User: The target is a CAP domain-containing protein from Flavobacteriaceae: MIKSQTYSHTEYMIKTNDVSHTNFPERKNFLNERAGAKKVSENLAFGYSSAESVVNGWINSDSHRGAIEGDYTHFEVSAEQEANGYWYFTNIFVKK
The starting binder is a nanobody: QVQLVESGGGLVQAGASLRLSCAASGSIDYDGLSVMGWYRQAPGKQRELVAAIPSEGDIPNYADSVKGRFTISRDRAKNMVYLQMNSLKPEDTAVYYCNFVRHKGKTRTDSWGQGTQVTVSS

Co-folded model of the target and the binder:
Amino acid sequence: MIKSQTYSHTEYMIKTNDVSHTNFPERKNFLNERAGAKKVSENLAFGYSSAESVVNGWINSDSHRGAIEGDYTHFEVSAEQEANGYWYFTNIFVKK
Amino acid sequence: QVQLVESGGGLVQAGASLRLSCAASGSIDYDGLSVMGWYRQAPGKQRELVAAIPSEGDIPNYADSVKGRFTISRDRAKNMVYLQMNSLKPEDTAVYYCNFVRHKGKTRTDSWGQGTQVTVSS
Repeated sequence: MIKSQTYSHTEYMIKTNDVSHTNFPERKNFLNERAGAKKVSENLAFGYSSAESVVNGWINSDSHRGAIEGDYTHFEVSAEQEANGYWYFTNIFVKK
Repeated sequence: QVQLVESGGGLVQAGASLRLSCAASGSIDYDGLSVMGWYRQAPGKQRELVAAIPSEGDIPNYADSVKGRFTISRDRAKNMVYLQMNSLKPEDTAVYYCNFVRHKGKTRTDSWGQGTQVTVSS
């Protein structure tokens, strides 16, 4: 459930050049209703040279530490490469 | 708009080092999400991203082919980005381009330099 939301939003950001939390209320409502999420948080990034570096950058970030301390139970990351080679990612945390 | 000018390319022997510089000028705005990157393009090949330093956190990252040999760094006060290239191989021969990408609102702005040639002889 979470993966479909991270995948779709990452594709949206690349396709439209809108790197933002646009439509996050809709993603949150979907996860509330379909996945039993009680609490949802979203992180975005771009500018990485590989999918591995995106994940490593996030693991070492303040956003990752804040998410661990934020009492979440599940998460998913989607990373996609745009035509010039930069990677973009969407990360969603949920507490069920 | 941002203008980018690369320098520091040249002909070197395998195993040598080079330091590339990228000078950024013009209406430079680091607000929002941005990245400085180094690309390279060898004859007959597609341009590839080899190193990047996103504005958020300034954490550098690299393509697998250059990890451990290349280091990207940035001096925000001077609007300079550098690529330190150590242990150069003939496979590193390419034109190296500096790139700046910024996302603000629904707009992406891309700026490219003219490129600097790096040639590594065996």
Where do they meet?

Advisor: The site centers on target strand residues F46, G47, Y48, Y86 and Y88. Around them lie loop residues N17, D18, V19, S49 and N84, and the acidic E52 and E82. The nanobody uses all its CDRs and some framework, numbered sequentially along the chain. Every structure and outcome here is a computed prediction, with no binding measurements behind it.

User: What does the binder swap S34I do in CDR1?

Advisor: It is predicted to diminish binding. S34 only grazes target F46, and with isoleucine the binder has no reliable placement. A branched, nonpolar side chain may disturb the loop, but the contacts do not show why. The starting design remains the parent sequence, the baseline for comparison.

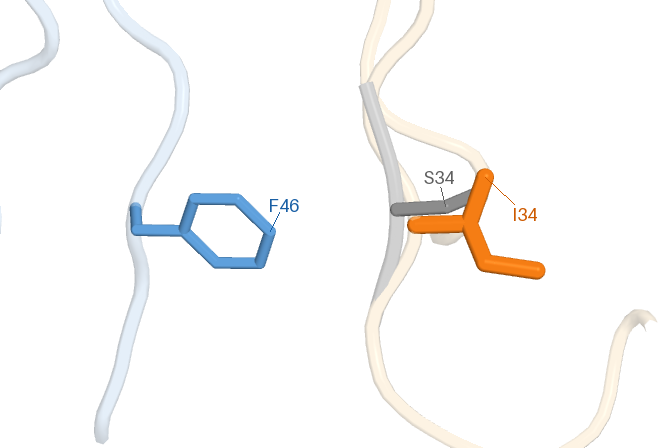
S34I beside target F46, with the old side chain gray, the new one orange and target residues blue. These views use one predicted model apiece and draw its polar contacts as dashes; a bond that most other predictions lack is treated as absent in the text.

User: And N61L, in CDR2?

Advisor: That is predicted to be harmless. N61 lies against target Y48 and S53 and hydrogen-bonds to S49, including its backbone. Leucine cannot make those side-chain bonds but rests on Y48 and S49, while binder G105 gains a backbone bond to target V19. The gains may offset the losses, and the parent sequence stays.

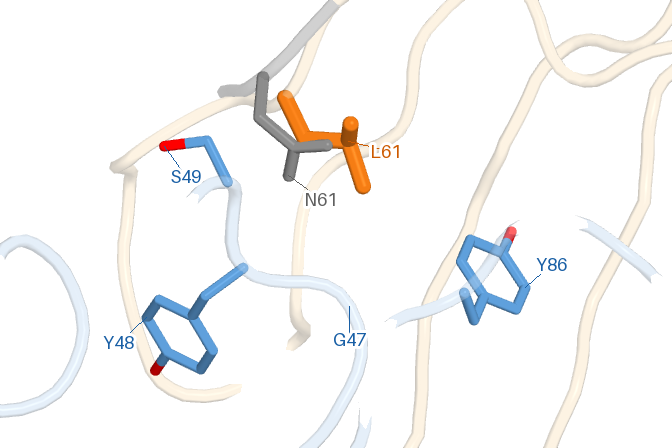
N61L near target G47, Y48, S49 and Y86, with the old binder overlaid on the new pose.

User: What about N61H together with R108T?

Advisor: Computed binding goes down, and the pair is dropped. The variant has no dependable pose. Besides replacing N61, it removes a CDR3 arginine that rests on target N17, forms a salt bridge with E82 and hydrogen-bonds to Y88. Threonine is short and uncharged, but either swap could be responsible.

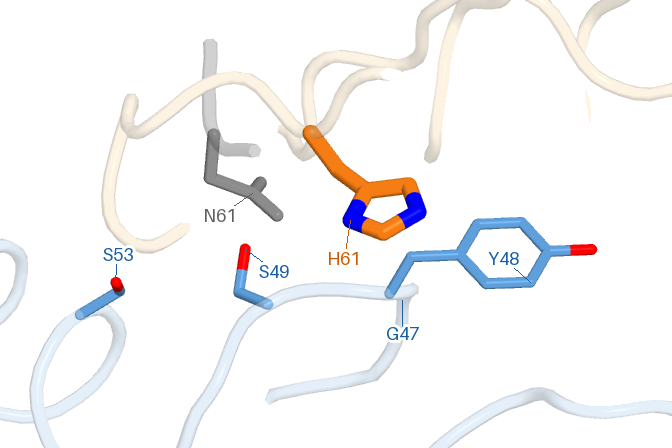
N61H with target G47, Y48, S49 and S53.

User: How do A52Y in CDR2 and R108K fare together?

Advisor: They come out behind in the prediction and are not kept. Binder Y52 presses on target G47 and Y86, which alanine scarcely reaches, but binder V35 loses G47 and N61 loses Y48. K108 keeps the positive charge yet only brushes target N17, without the E82 salt bridge. Crowding and the lost bridge are both plausible causes.

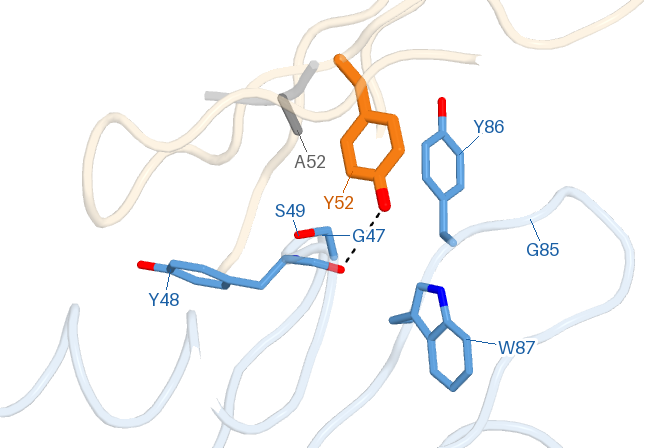
A52Y among target G47, Y48, S49, Y86 and W87.

User: What happens with R108S alone?

Advisor: This swap is predicted to be harmful. Serine hydrogen-bonds to target N17 but gives up arginine's links to E82 and Y88, and binder H103 loses its hold on N17. A small polar group seems a poor substitute for a long, charged one here, so R108 stays.

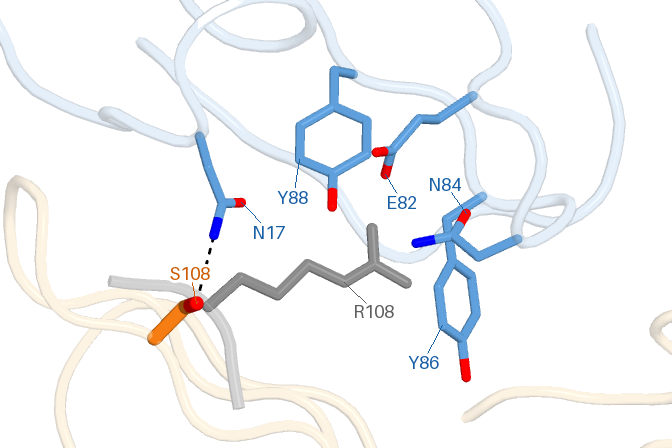
R108S with target N17, E82, N84, Y86 and Y88.

User: And H103Y, also in CDR3?

Advisor: It is predicted to be tolerated, without a gain. Like histidine, tyrosine nestles against target N17, V19, F46 and Y88 and hydrogen-bonds to Y88, though the bond to the N17 backbone disappears. Either polar aromatic ring appears to suit this spot. The parent sequence keeps H103.

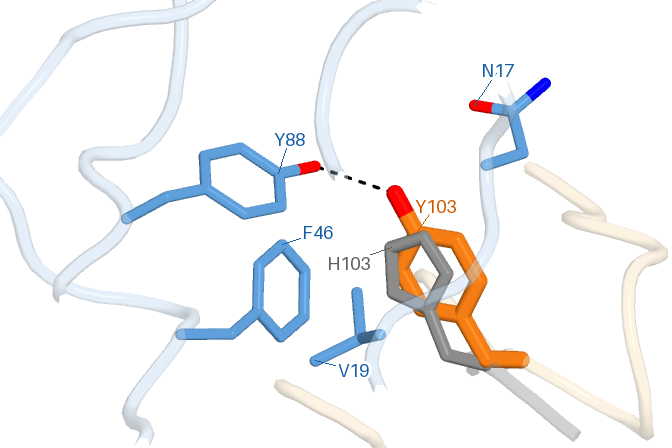
H103Y against target N17, V19, F46 and Y88.

User: Does G105K in the same loop change anything?

Advisor: Computed binding stays about level. Glycine and lysine both merely skim target N17, D18 and V19. The added positive charge forms no salt bridge with D18, and the swap is not adopted.

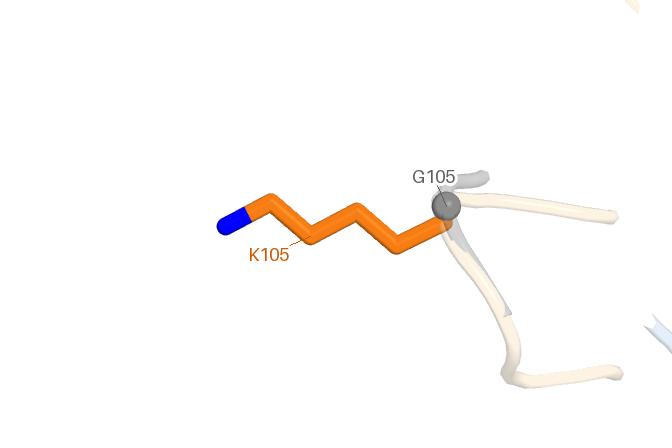
G105K, with no target residue close enough to be drawn.

User: What does N61Q do?

Advisor: The prediction is essentially a tie, so N61 stays. The longer amide still leans on target Y48 but loses the S49 hydrogen bonds and the S53 contact. Elsewhere, binder L33 reaches target L44 and G105 bonds to the V19 backbone. As with leucine, the S49 bonds look replaceable.

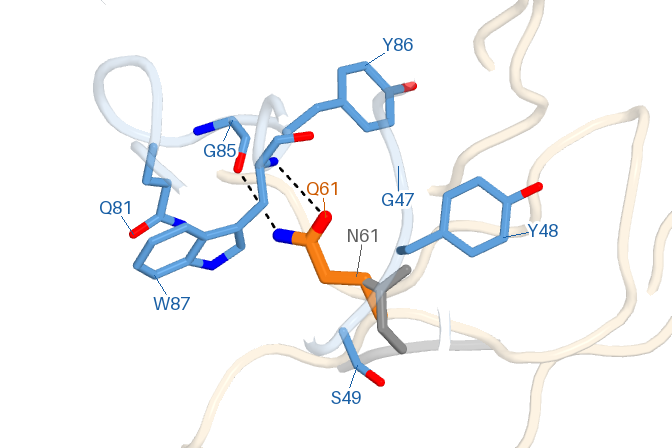
N61Q near target G47, Y48, S49 and Y86, with the old binder superimposed on the new pose.

User: How about R108I?

Advisor: It is predicted to be damaging and is discarded. Isoleucine makes no lasting contact where arginine reaches target N17, E82 and Y88. Binder N99 and V101 also lose target Y86, and H103 loses its N17 backbone bond, suggesting that arginine helps seat the rest of CDR3.

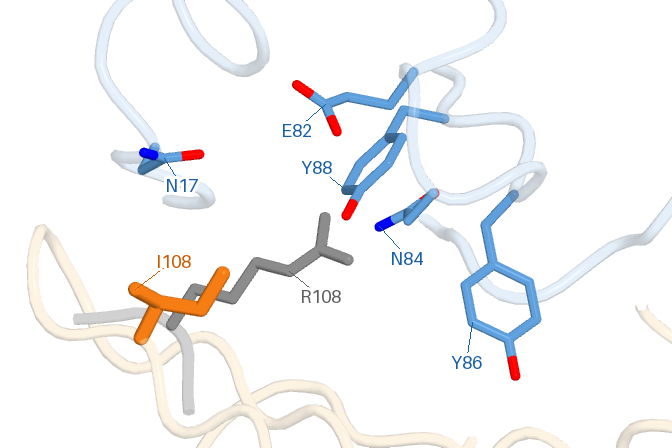
R108I with target N17, E82, N84, Y86 and Y88.

User: What is the effect of L33F, in CDR1?

Advisor: It is predicted to boost binding. Leucine sits on target V19 and F46, and phenylalanine keeps both while extending to L44. Binder P54 also gains contact with target G47. The broader ring probably covers this hydrophobic patch more fully. This variant becomes the parent sequence.

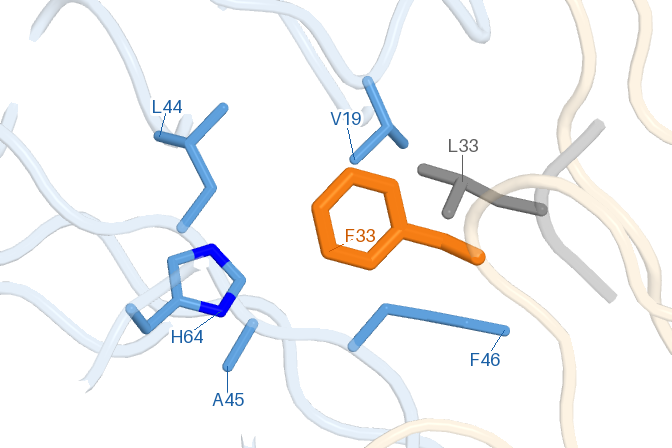
L33F with target V19, L44, A45, F46 and H64.

User: And V35T, nearby?

Advisor: Computed binding goes up. Threonine has nearly valine's shape and preserves its packing against target F46, G47 and Y86, while adding a hydrogen bond to the G47 backbone. Its hydroxyl likely satisfies a polar backbone group that a methyl can only cover. T35 joins F33 in the parent sequence.

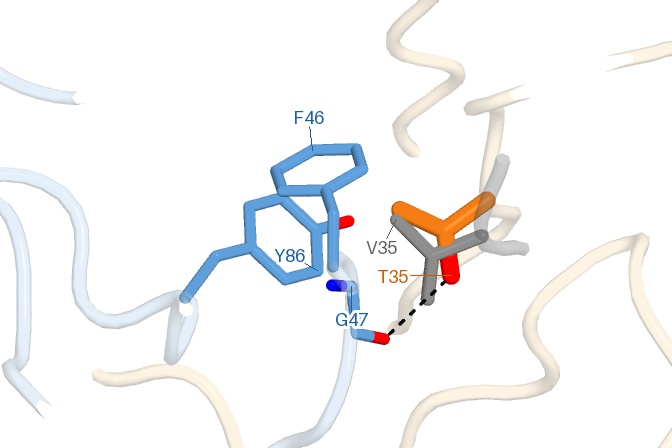
V35T against target F46, G47 and Y86.

User: What does A52L do?

Advisor: It comes out far behind in the prediction. In this parent sequence, A52 rests on target Y48. Leucine only grazes F46 and G47, and the binder shifts: T35 loses target G47 and Y86, bonding to the F46 backbone instead. There seems to be too little room for leucine, so alanine stays.

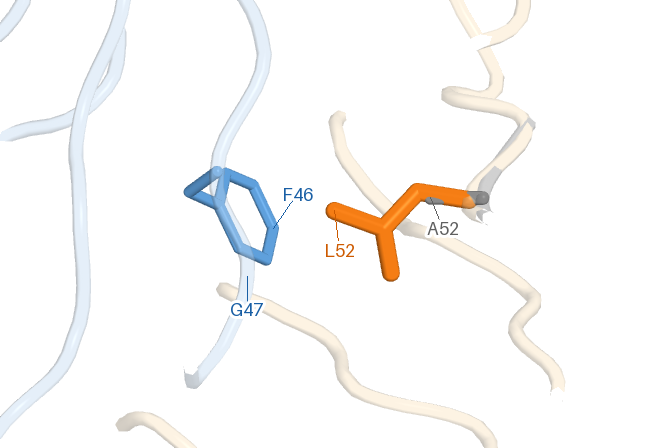
A52L near target F46 and G47, with the old binder overlaid on the new pose.

User: And I59L, further along CDR2?

Advisor: That swap is predicted to be neutral and is not carried forward. Isoleucine contacts target G57, while leucine lightly brushes Y48, N56 and G57. This peripheral contact appears to matter little.

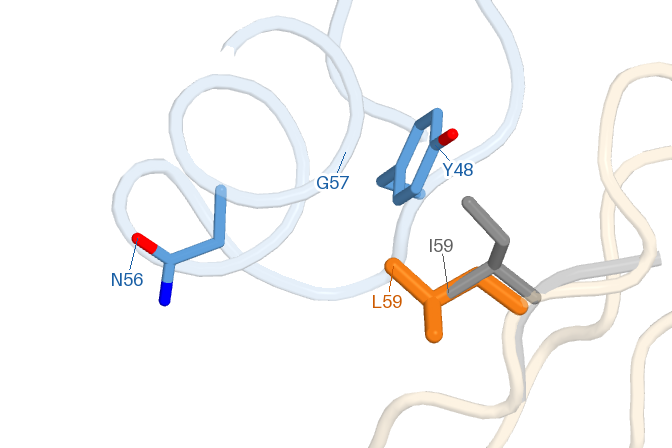
I59L near target Y48, N56 and G57.

User: What about I59V combined with D110N in CDR3?

Advisor: The pair is predicted to be advantageous, and both enter the parent sequence. Neither new residue touches the target steadily, whereas I59 meets target G57 and D110 grazes N84.

The gains lie in the framework: binder Q46 and the L49 backbone hydrogen-bond to target N84, and Y39 settles on G85. Meanwhile, Y39 loses its bond to target N84, Y62 its bond to S49, and R108 its bond to Y88. The effect looks indirect and cannot be assigned to either swap.

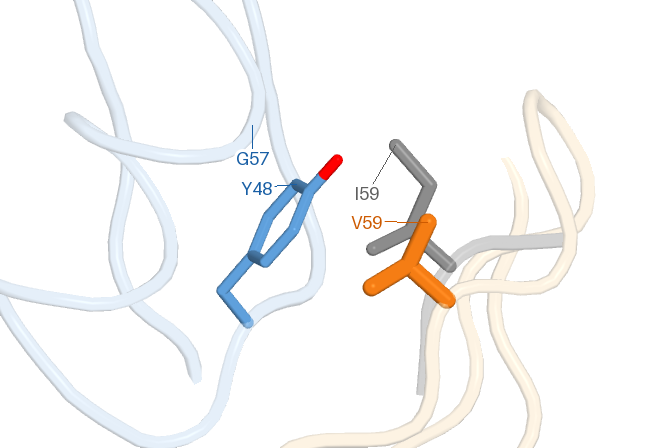
I59V near target Y48 and G57.

User: How does S34D with R108Y turn out?

Advisor: Computed binding drops sharply, and no trustworthy pose emerges. Aspartate puts a charge where serine skims the nonpolar target F46, and tyrosine cannot form arginine's salt bridge with E82. Either or both may be at fault, and neither is kept.

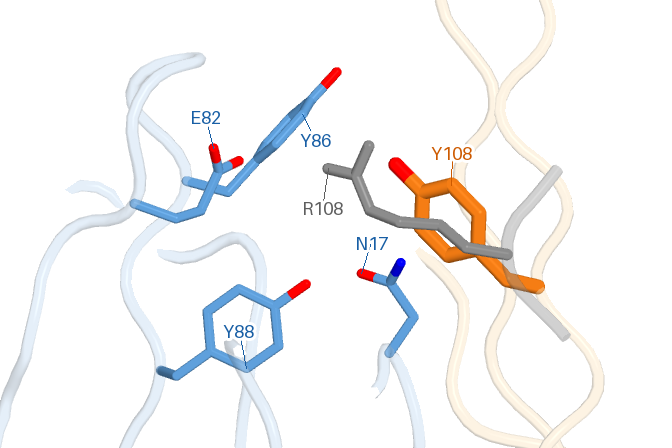
R108Y with target N17, E82, Y86 and Y88.

User: And G37K in CDR1 with P54S in CDR2?

Advisor: Together they are predicted to be very harmful, so both are dropped. In the parent sequence, the G37 backbone hydrogen-bonds to target Y86 and P54 lies against Y48, but the variant's placement is uncertain. Lysine may crowd a tight space, and serine lacks proline's rigid, nonpolar ring. Their effects cannot be separated.

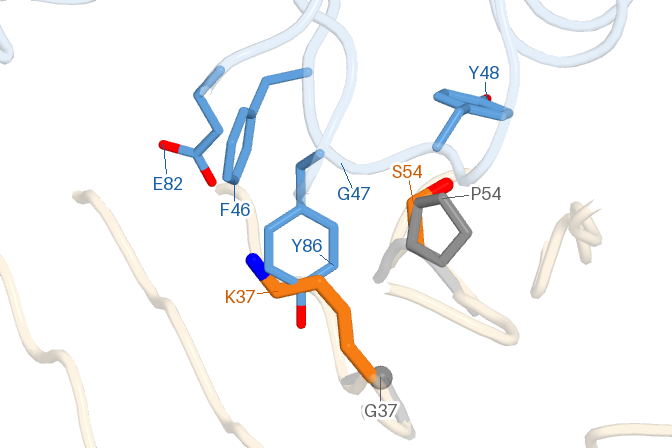
G37K and P54S with target F46, G47, Y48, E82 and Y86, the variant overlaid on the earlier pose.

User: What does G105T do?

Advisor: It is predicted to diminish binding greatly, and glycine stays. The backbone bond that G105 now makes with target V19 survives, but the binder moves. F33 and T35 lose target F46, and T35 loses its G47 bond, while binder E56 picks up target Y48 and H64. Lysine is tolerated here in the starting design, so size alone is an unlikely cause. Threonine's branching or the changed parent sequence may matter.

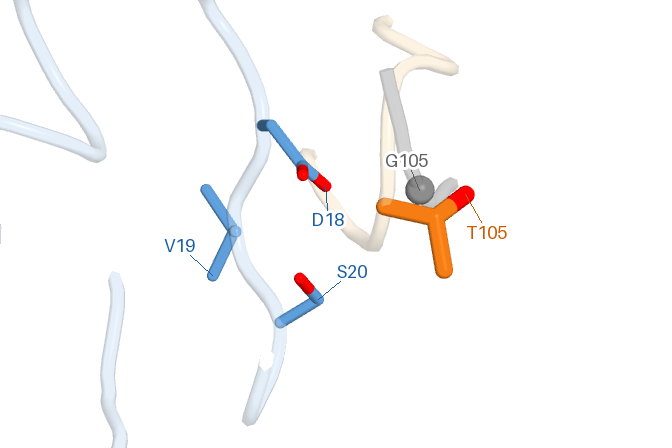
G105T beside target D18, V19 and S20.

User: And R108H?

Advisor: It is predicted to be severely damaging and is not kept. Arginine's contact with target N17 and salt bridge with E82 give way to a model with no settled pose. Histidine is shorter and mostly uncharged at neutral pH, so it probably cannot fill that role.

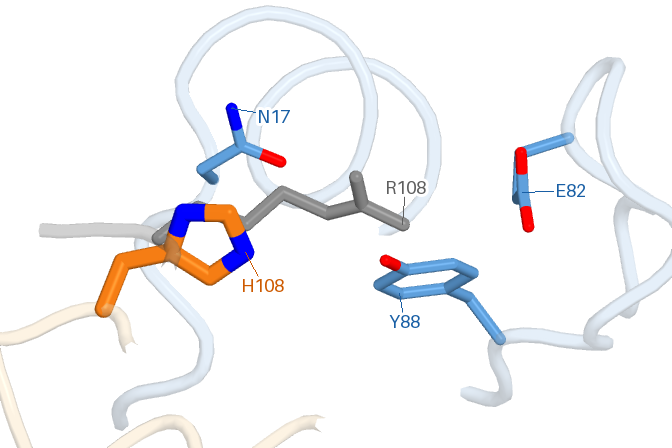
R108H with target N17, E82 and Y88.

User: Which design is best overall?

Advisor: The one carrying L33F, V35T, I59V and D110N: QVQLVESGGGLVQAGASLRLSCAASGSIDYDGFSTMGWYRQAPGKQRELVAAIPSEGDVPNYADSVKGRFTISRDRAKNMVYLQMNSLKPEDTAVYYCNFVRHKGKTRTNSWGQGTQVTVSS
It comes out far ahead of the start in the prediction, with a confidently modelled interface.

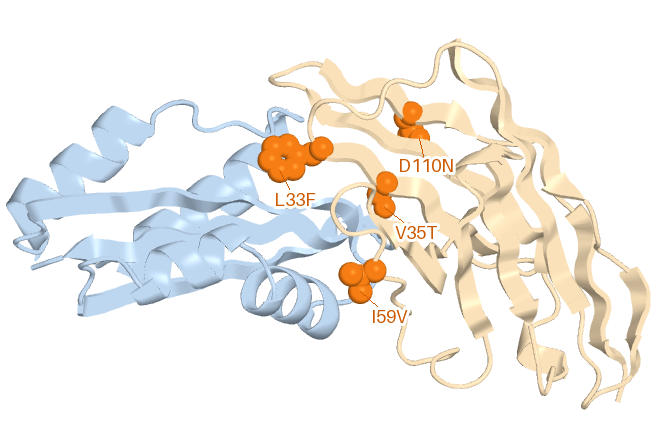
The final complex, with the target pale blue, the binder pale orange and side chains that differ from the start as orange spheres.

User: So what does this target want from a binder?

Advisor: The predictions favor a large aromatic at binder position 33, covering target V19, L44 and F46, and threonine at 35, packing on F46 and Y86 while bonding to the G47 backbone. They favor arginine at 108, facing target E82, since every variant replacing it falls behind.

Position 103 accepts histidine or tyrosine against target F46 and Y88, and 61 accepts asparagine, leucine or glutamine against Y48. Binder Y39, L49, N99 and V101 surround target Y86, and K67 pairs with E52, though no variant tests these. V59 and N110 are favored as a pair, without steady contacts of their own.

The predictions argue against bulk at binder position 52, isoleucine at 34, threonine at 105, and G37K combined with P54S. They favor a closer fit to the hydrophobic patch and nearby target backbone that leaves the binder's pose intact.